# Side-chain choices for a minibinder against an archaeal Roadblock protein

An exposed β-strand edge beside a helical surface poses two chemical problems at once. The strand offers backbone groups that need hydrogen-bond partners, while the helices present an uneven mix of greasy and charged side chains. A binder has to fit both in a single orientation.

The target here is a Roadblock/LAMTOR2 domain-containing protein from Archaea. The binder is an 81-residue miniprotein that meets it mainly with its first strand and fourth helix.

Target sequence: MVSKLEMVLKELNTNGNFRASLFSTGTGLVLASQKAEDIDERVVAAMSSLLSDSAYKAREELDLSNLSSMKIKFENDLIIMQNIPMPEEDNQFLLAILGRAPESEEVEKYYDDLIQWAVDNAKEDLRKLSSI

Starting binder: MNLELDLTGISFEDIRKVAEAGRRGEFSEEENRLIARLAKMALAGSKTFREAVKKYGEDGTIQAFAETFVAFAMFRDWLLN

Co-folded model of the target and the binder:
Amino acid sequence: MVSKLEMVLKELNTNGNFRASLFSTGTGLVLASQKAEDIDERVVAAMSSLLSDSAYKAREELDLSNLSSMKIKFENDLIIMQNIPMPEEDNQFLLAILGRAPESEEVEKYYDDLIQWAVDNAKEDLRKLSSI
Amino acid sequence: MNLELDLTGISFEDIRKVAEAGRRGEFSEEENRLIARLAKMALAGSKTFREAVKKYGEDGTIQAFAETFVAFAMFRDWLLN
Repeated sequence: MVSKLEMVLKELNTNGNFRASLFSTGTGLVLASQKAEDIDERVVAAMSSLLSDSAYKAREELDLSNLSSMKIKFENDLIIMQNIPMPEEDNQFLLAILGRAPESEEVEKYYDDLIQWAVDNAKEDLRKLSSI
Repeated sequence: MNLELDLTGISFEDIRKVAEAGRRGEFSEEENRLIARLAKMALAGSKTFREAVKKYGEDGTIQAFAETFVAFAMFRDWLLN
């Protein structure tokens, strides 16, 4: 089960040329992660900490329960935090991606398609986890 | 609803200053003003931010994102080291 989530992330990173990605609970607990070989493994831990700090605070302060994604652009880097709502459960999950800023609107749309593919392919395994 | 933050116009020195304040956990009045200004700059291009300002007020909206912005500054500063 965890291995399927990691396979989804591996394919996501390959197709999007992403540096790191992870699935987590809404509180930031990492369920699966993948990173490029040249990326420090502490990057994944830092992404988890960022998700815990940012997702909780923004959601609570502005009542953003319907927030579907957050994209943060630094000079050359992009962080994507995609909410994965589980409509039949109270639990929500997150997909986080560290990548490069898109060069064009076309690349940005391609990222959106990849993200949707990854979410669609992860939901069954995430649903099984939420029933525990 | 989607939220986009653009930090490309913010200098590394300002990011580092915010990150150091975040690691201390204490913010001077000057640092609080800097954080609020930078968070507003990062969110200024966001349609979602502008809609939130209309509903919740500018100060309230900026304050809600200030802690998130500090967390992002700490992450970005760490990534550079």

Nothing here is measured: both the structures and the outcomes are computed predictions. Each round makes one mutation in the running best, initially the starting binder, and compares the two.

## Round 1: Leu5→Glu

Binder Leu5 pairs its backbone with target Lys71 and Lys73 and rests its side chain on Ile72. Which is predicted to bind more strongly, Leu5→Glu or the running best?

Prediction: The running best, by a wide margin. The variant has no reliable bound position, probably because a carboxylate is costly to bury against isoleucine.

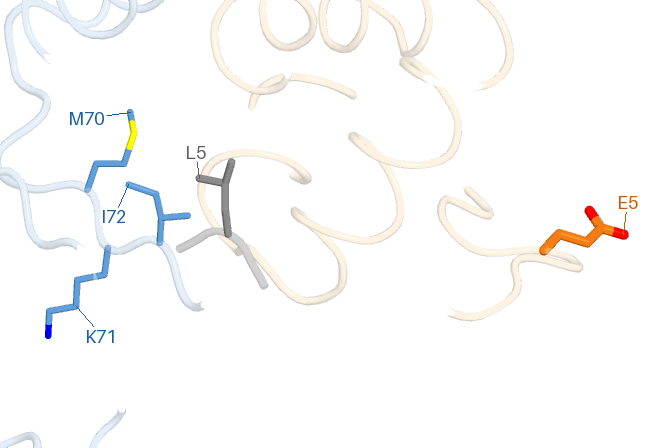
Leu5→Glu overlaid on the earlier pose, with the old side chain gray, the new one orange, and target Met70, Lys71 and Ile72 blue. Only one of the repeated predictions is pictured each time, with dashes for its possible hydrogen bonds; the text goes by what most predictions agree on, which may be fewer bonds.

## Round 2: Glu4→Trp

On the same binder strand, Glu4 sits near the like charge of target Glu108. Does Glu4→Trp make the binder less effective?

Prediction: Yes, far less effective. No convincing complex emerges, even though the charge repulsion is gone. The bulky indole may be hard to accommodate beside the paired strands.

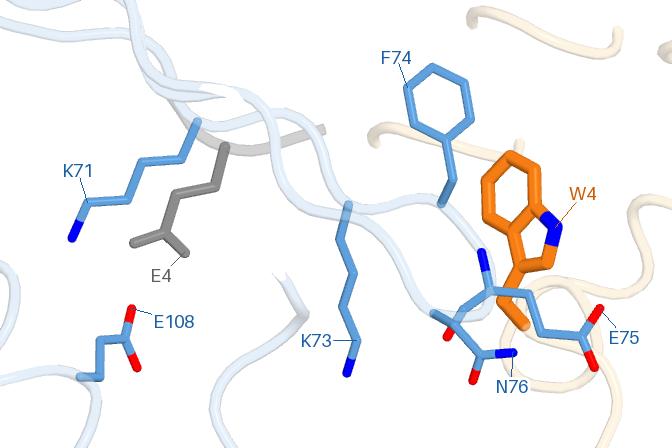
Glu4→Trp overlaid on the earlier pose, near target Lys71, Lys73 and Glu108.

## Round 3: Arg76→Val

Arg76, in the binder's fourth helix, lies against target Phe74. Is Arg76→Val a help, a hindrance or neither?

Prediction: A help, and it joins the running best. Valine keeps the Phe74 contact. Binder Ala71 and Phe72 now reach target Leu51, and binder Met1 gains a backbone hydrogen bond to Ser65, while binder Trp78 leaves Arg42. A compact, uncharged side chain may let the helix settle more comfortably.

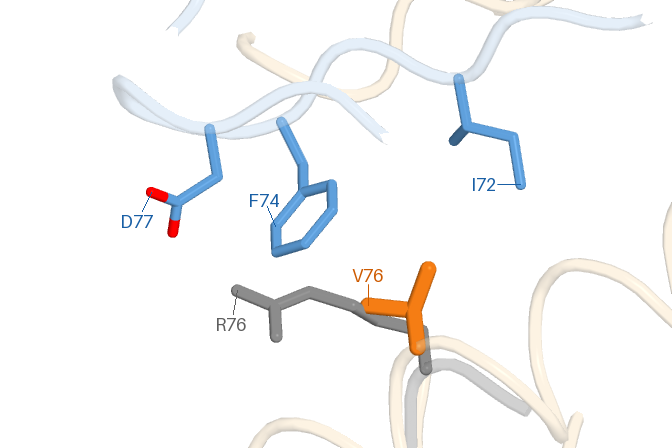
Arg76→Val with target Ile72, Phe74 and Asp77.

## Round 4: Ala64→Ser

Earlier in that helix, binder Ala64 touches target Glu61 and Leu62. Is Ala64→Ser expected to enhance affinity, reduce it or be neutral?

Prediction: It sharply reduces modelled affinity, and the binder's placement becomes uncertain. Serine is only a little larger, so the likelier trouble is a hydroxyl shut away from water without a partner.

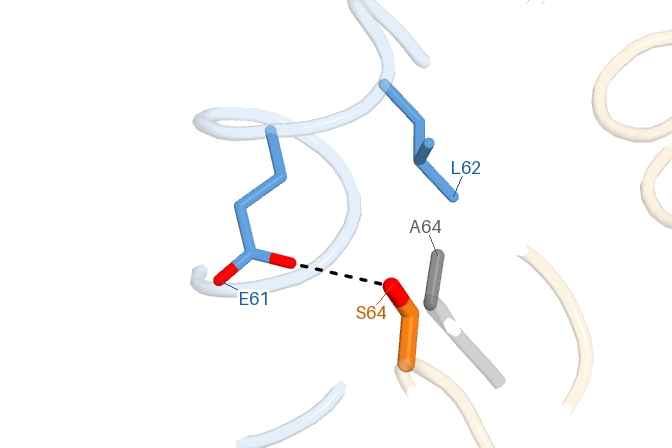
Ala64→Ser beside target Glu61 and Leu62.

## Round 5: Leu3→Asp

Binder Leu3 makes backbone hydrogen bonds with target Ser69 and Lys71 and leans on Met70. If we make Leu3→Asp, do we lose predicted affinity?

Prediction: Yes, it falls steeply, with no dependable binding mode. Aspartate is charged and a poor strand former, so it could undermine both packing and pairing.

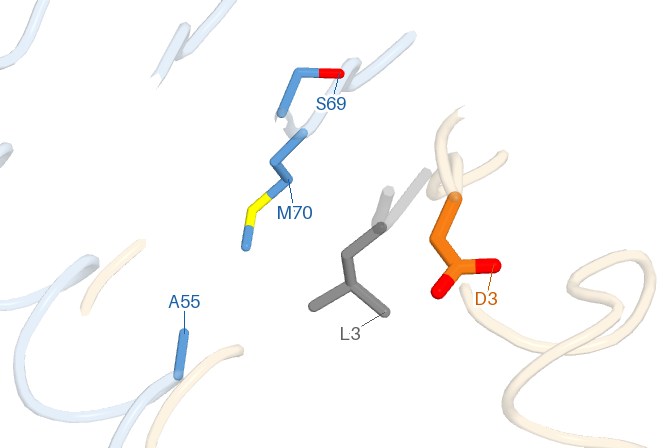
Leu3→Asp with target Ala55, Ser69 and Met70.

## Round 6: Glu4→Asp

Binder Glu4 has target Glu108 as its acidic neighbour. With the shorter side chain of Glu4→Asp, should we expect the binder to improve?

Prediction: No, expect no meaningful change, and Glu4 stays. Aspartate only grazes target Lys71, which suggests that the length of the acid matters little here.

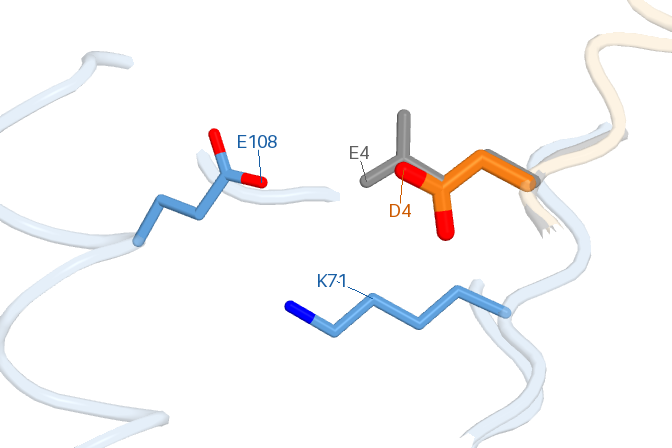
Glu4→Asp near target Lys71 and Glu108.

## Round 7: Glu67→Gln

Glu67, on the binder's fourth helix, forms a salt bridge with target Lys57. How does Glu67→Gln rank against the running best?

Prediction: They look equivalent, so Glu67 is kept. Glutamine just brushes target Ser54 and Lys57. The bridge seems to add little, perhaps because water competes for both charges.

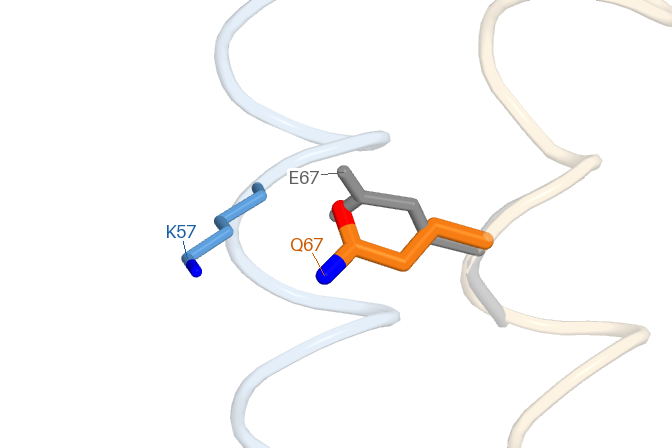
Glu67→Gln beside target Lys57.

## Round 8: Ala64→Ile

Binder Ala64 offers only a methyl group to target Glu61 and Leu62. Does Ala64→Ile make the binder less effective?

Prediction: Yes, less effective. Isoleucine touches the same residues, but binder Met1 loses its backbone hydrogen bond to target Ser65. The extra bulk may nudge the binder out of position.

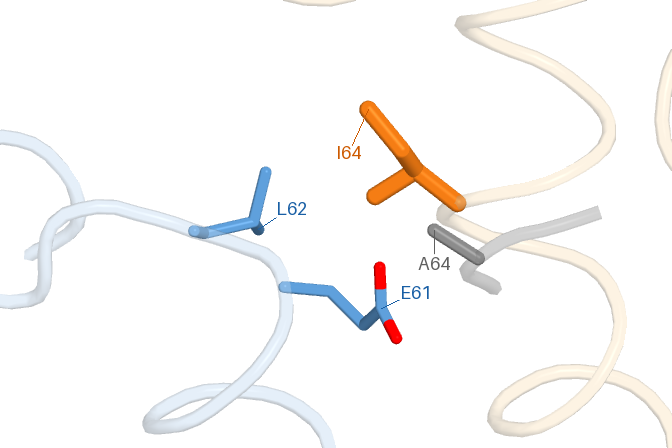
Ala64→Ile with target Glu61 and Leu62.

## Round 9: Asn2→Asp

Asn2, in the binder's strand, hydrogen-bonds to target Ser69. What is the verdict on Asn2→Asp: help, hindrance or neither?

Prediction: Neither, really, and Asn2 remains. Aspartate also bonds to Ser69, presumably because either side chain can offer an oxygen to the hydroxyl.

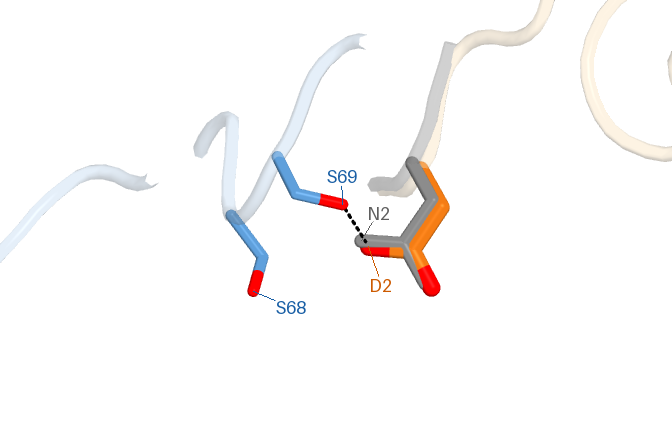
Asn2→Asp near target Ser68 and Ser69.

## Round 10: Ala71→Ile

Midway along the fourth helix, binder Ala71 meets target Leu50 and Leu51. In modelled affinity, is Ala71→Ile enhancing, reducing or neutral?

Prediction: Enhancing, and the running best now carries Ile71 with Val76. The partners are unchanged, but the larger hydrocarbon probably covers those leucines more fully.

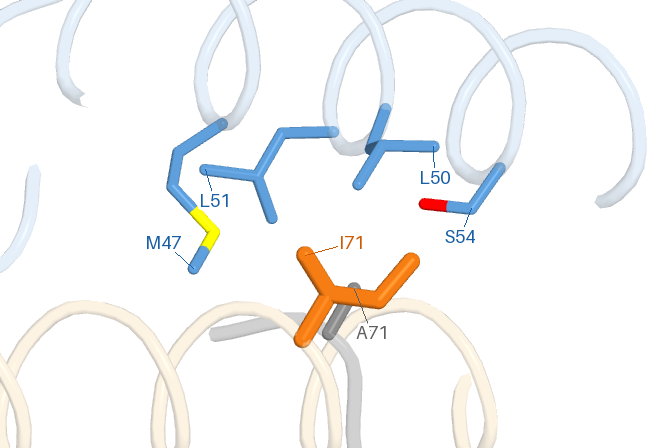
Ala71→Ile among target Met47, Leu50, Leu51 and Ser54.

## Round 11: Ala64→His

In the updated binder, Ala64 still lies against target Glu61 and Leu62. Does Ala64→His cost us predicted affinity?

Prediction: Yes, a great deal. Histidine keeps these neighbours, but the interface shifts. Binder Glu67 leaves target Ser54 and nears the like-charged Glu61, binder Phe65 loses Ala58, and binder Met1 loses its bond to Ser65. New contacts from binder Phe75 to target Ala46 and Leu50 do not compensate. The ring seems too large and polar for this spot.

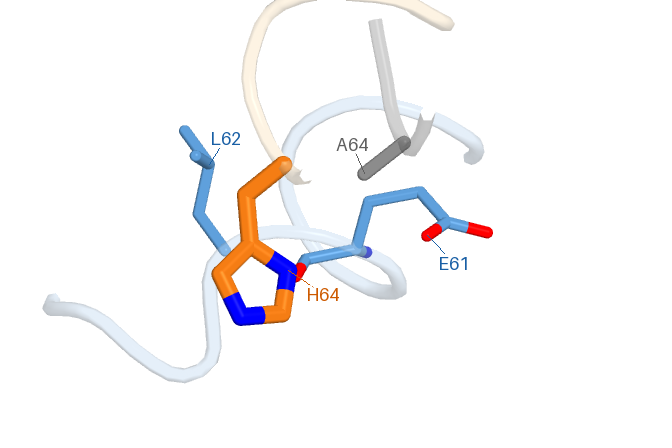
Ala64→His beside target Glu61 and Leu62.

## Round 12: Trp78→Val

Near the end of the fourth helix, binder Trp78 covers target Val43 and Val44. Should we expect Trp78→Val to improve the binder?

Prediction: No, expect a decline. Valine scarcely reaches Val43 and loses Val44. Although hydrophobic, it is probably too short to span this patch.

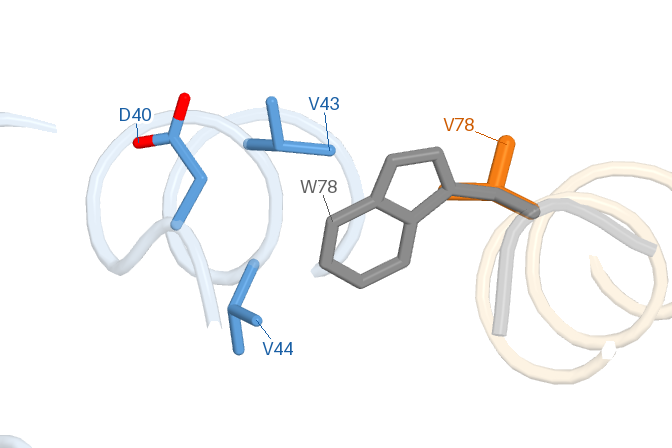
Trp78→Val with target Asp40, Val43 and Val44.

## Round 13: Tyr56→Val

From the binder's third helix, Tyr56 touches target Leu62 and hydrogen-bonds to its backbone. Which has the stronger computed binding, Tyr56→Val or the running best?

Prediction: Neither, and Tyr56 is retained. Valine touches Leu62 without the hydrogen bond. Binder Lys55 gains a bond to the backbone of target Asp63, while binder Ala64 loses Glu61. These changes may roughly cancel.

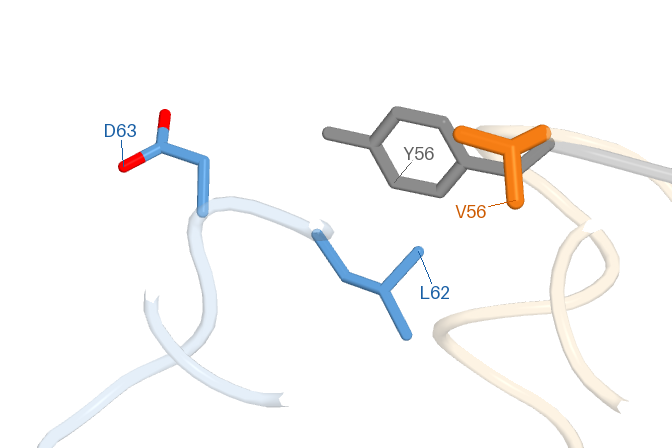
Tyr56→Val near target Leu62 and Asp63.

## Round 14: Leu3→Arg

Binder Leu3 sits on target Met70, its backbone paired with Ser69 and Lys71. Does Leu3→Arg leave the binder less effective?

Prediction: Yes, drastically, and no trustworthy complex is found. With both aspartate and arginine faring badly, the shared problem is probably putting a charge where nonpolar packing is needed.

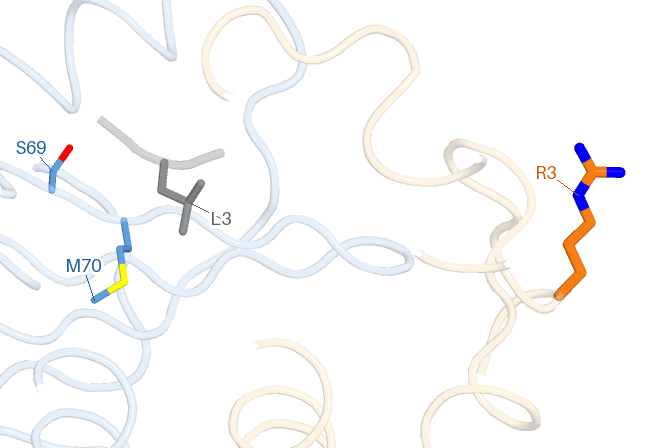
Leu3→Arg overlaid on the earlier pose, with target Ser69 and Met70.

## Round 15: Leu5→Gln

In the running best, binder Leu5 pairs through its backbone with target Lys71 and Lys73. Does Leu5→Gln help, hinder or do neither?

Prediction: It is a major hindrance, leaving the binding mode unresolved. Glutamine could make the same backbone bonds, so those contacts do not explain the result. Taken with glutamate, it suggests that polarity is unwelcome here even without charge.

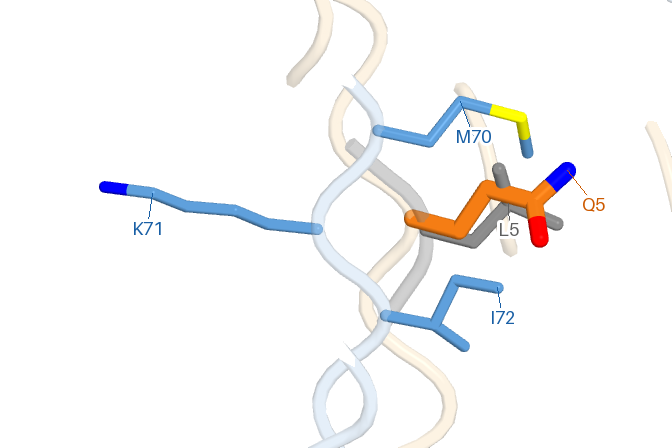
Leu5→Gln beside target Met70, Lys71 and Ile72.

## Round 16: Met1→Ser

Binder Met1 nestles against target Leu64 and Leu67, while its backbone bonds to Ser65, Asn66 and Ser68. Is Met1→Ser predicted to be affinity-enhancing, affinity-reducing or neutral?

Prediction: Affinity-reducing. Serine hydrogen-bonds to Ser65, Asn66 and Ser68 but gives up the leucines. Binder Asn2 also loses its bond to the backbone of target Ser69, and binder Thr8 parts from Lys73. Polar contacts apparently cannot replace methionine's greasy surface.

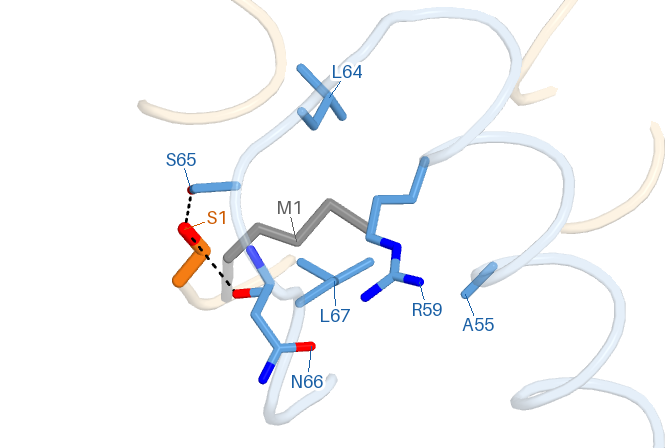
Met1→Ser among target Leu64, Ser65, Asn66 and Leu67.

## Round 17: Trp78→Phe

The indole of binder Trp78 spans target Val43 and Val44. If we make Trp78→Phe, do we lose modelled affinity?

Prediction: Yes, it falls. Phenylalanine holds Val43 but misses Val44. As with valine, reach appears to be the limit, and being aromatic is not enough.

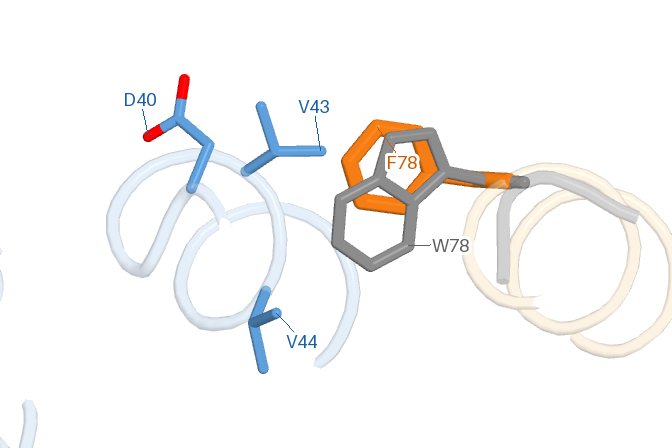
Trp78→Phe near target Asp40, Val43 and Val44.

## Round 18: Phe72→Ala

Phe72, on the binder's fourth helix, contacts target Leu51, Met70, Ile72 and Met81. If we introduce Phe72→Ala, should the binder improve?

Prediction: Yes, a large improvement is expected, and Ala72 enters the running best. Alanine touches only target Ile72. Binder Leu5 and Thr68 now reach target Met70, and binder Phe65 reaches Leu64, although binder Leu7 loses Ile72. The ring may act as a wedge, touching plenty itself while holding its neighbours off the target.

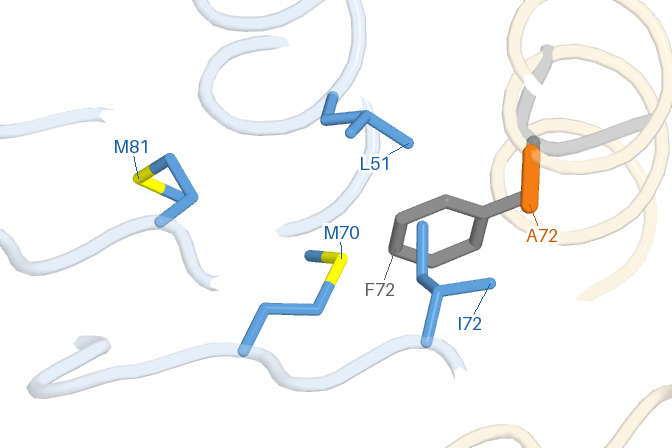
Phe72→Ala with target Leu51, Met70, Ile72 and Met81.

## Round 19: Phe75→Asn

One helical turn along, binder Phe75 sits among target Val44, Met47, Leu51, Ile79 and Leu98. Which is expected to bind more strongly, Phe75→Asn or the running best?

Prediction: The running best. Asparagine retains only Met47, and its small polar amide probably leaves this hydrophobic pocket underfilled.

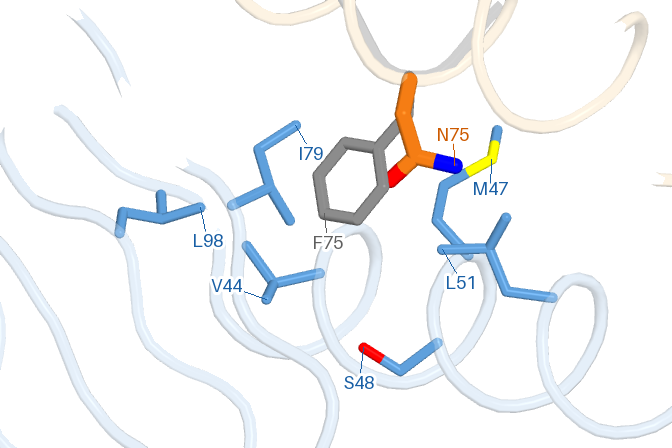
Phe75→Asn among target Val44, Met47, Leu51, Ile79 and Leu98.

## The resulting design

The overall best carries Arg76→Val, Ala71→Ile and Phe72→Ala. It is predicted to bind far better than the start, and its interface is modelled with confidence.

Final binder: MNLELDLTGISFEDIRKVAEAGRRGEFSEEENRLIARLAKMALAGSKTFREAVKKYGEDGTIQAFAETFVIAAMFVDWLLN

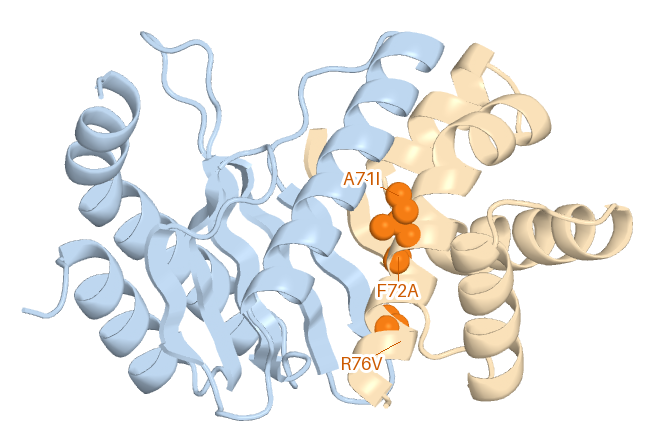
The final complex, with the target pale blue, the binder pale orange, and the side chains from Arg76→Val, Ala71→Ile and Phe72→Ala as orange spheres.

## What this target wants

The predictions favor a binder strand that pairs with the target's edge and presents nonpolar side chains at Met1, Leu3 and Leu5. Polar or charged replacements fare worse at each, especially at the leucines. Between them, positions 2 and 4 accept aspartate, but tryptophan at 4 is strongly disfavored.

Along the binder's fourth helix, they favor hydrophobic side chains sized to their sites: alanine at 64 and 72, isoleucine at 71 against the target's leucines, and valine at 76 against target Phe74. Large rings suit the pocket around binder Phe75 and the valine patch beneath binder Trp78. The salt bridge from binder Glu67 and the hydrogen bond from binder Tyr56 each look dispensable.

The changes to avoid are added polarity at the greasy contacts, a smaller side chain at binder position 78, and bulk at 64 or 72. A side chain with many contacts still deserves scrutiny, since a smaller one may let the whole interface fit better.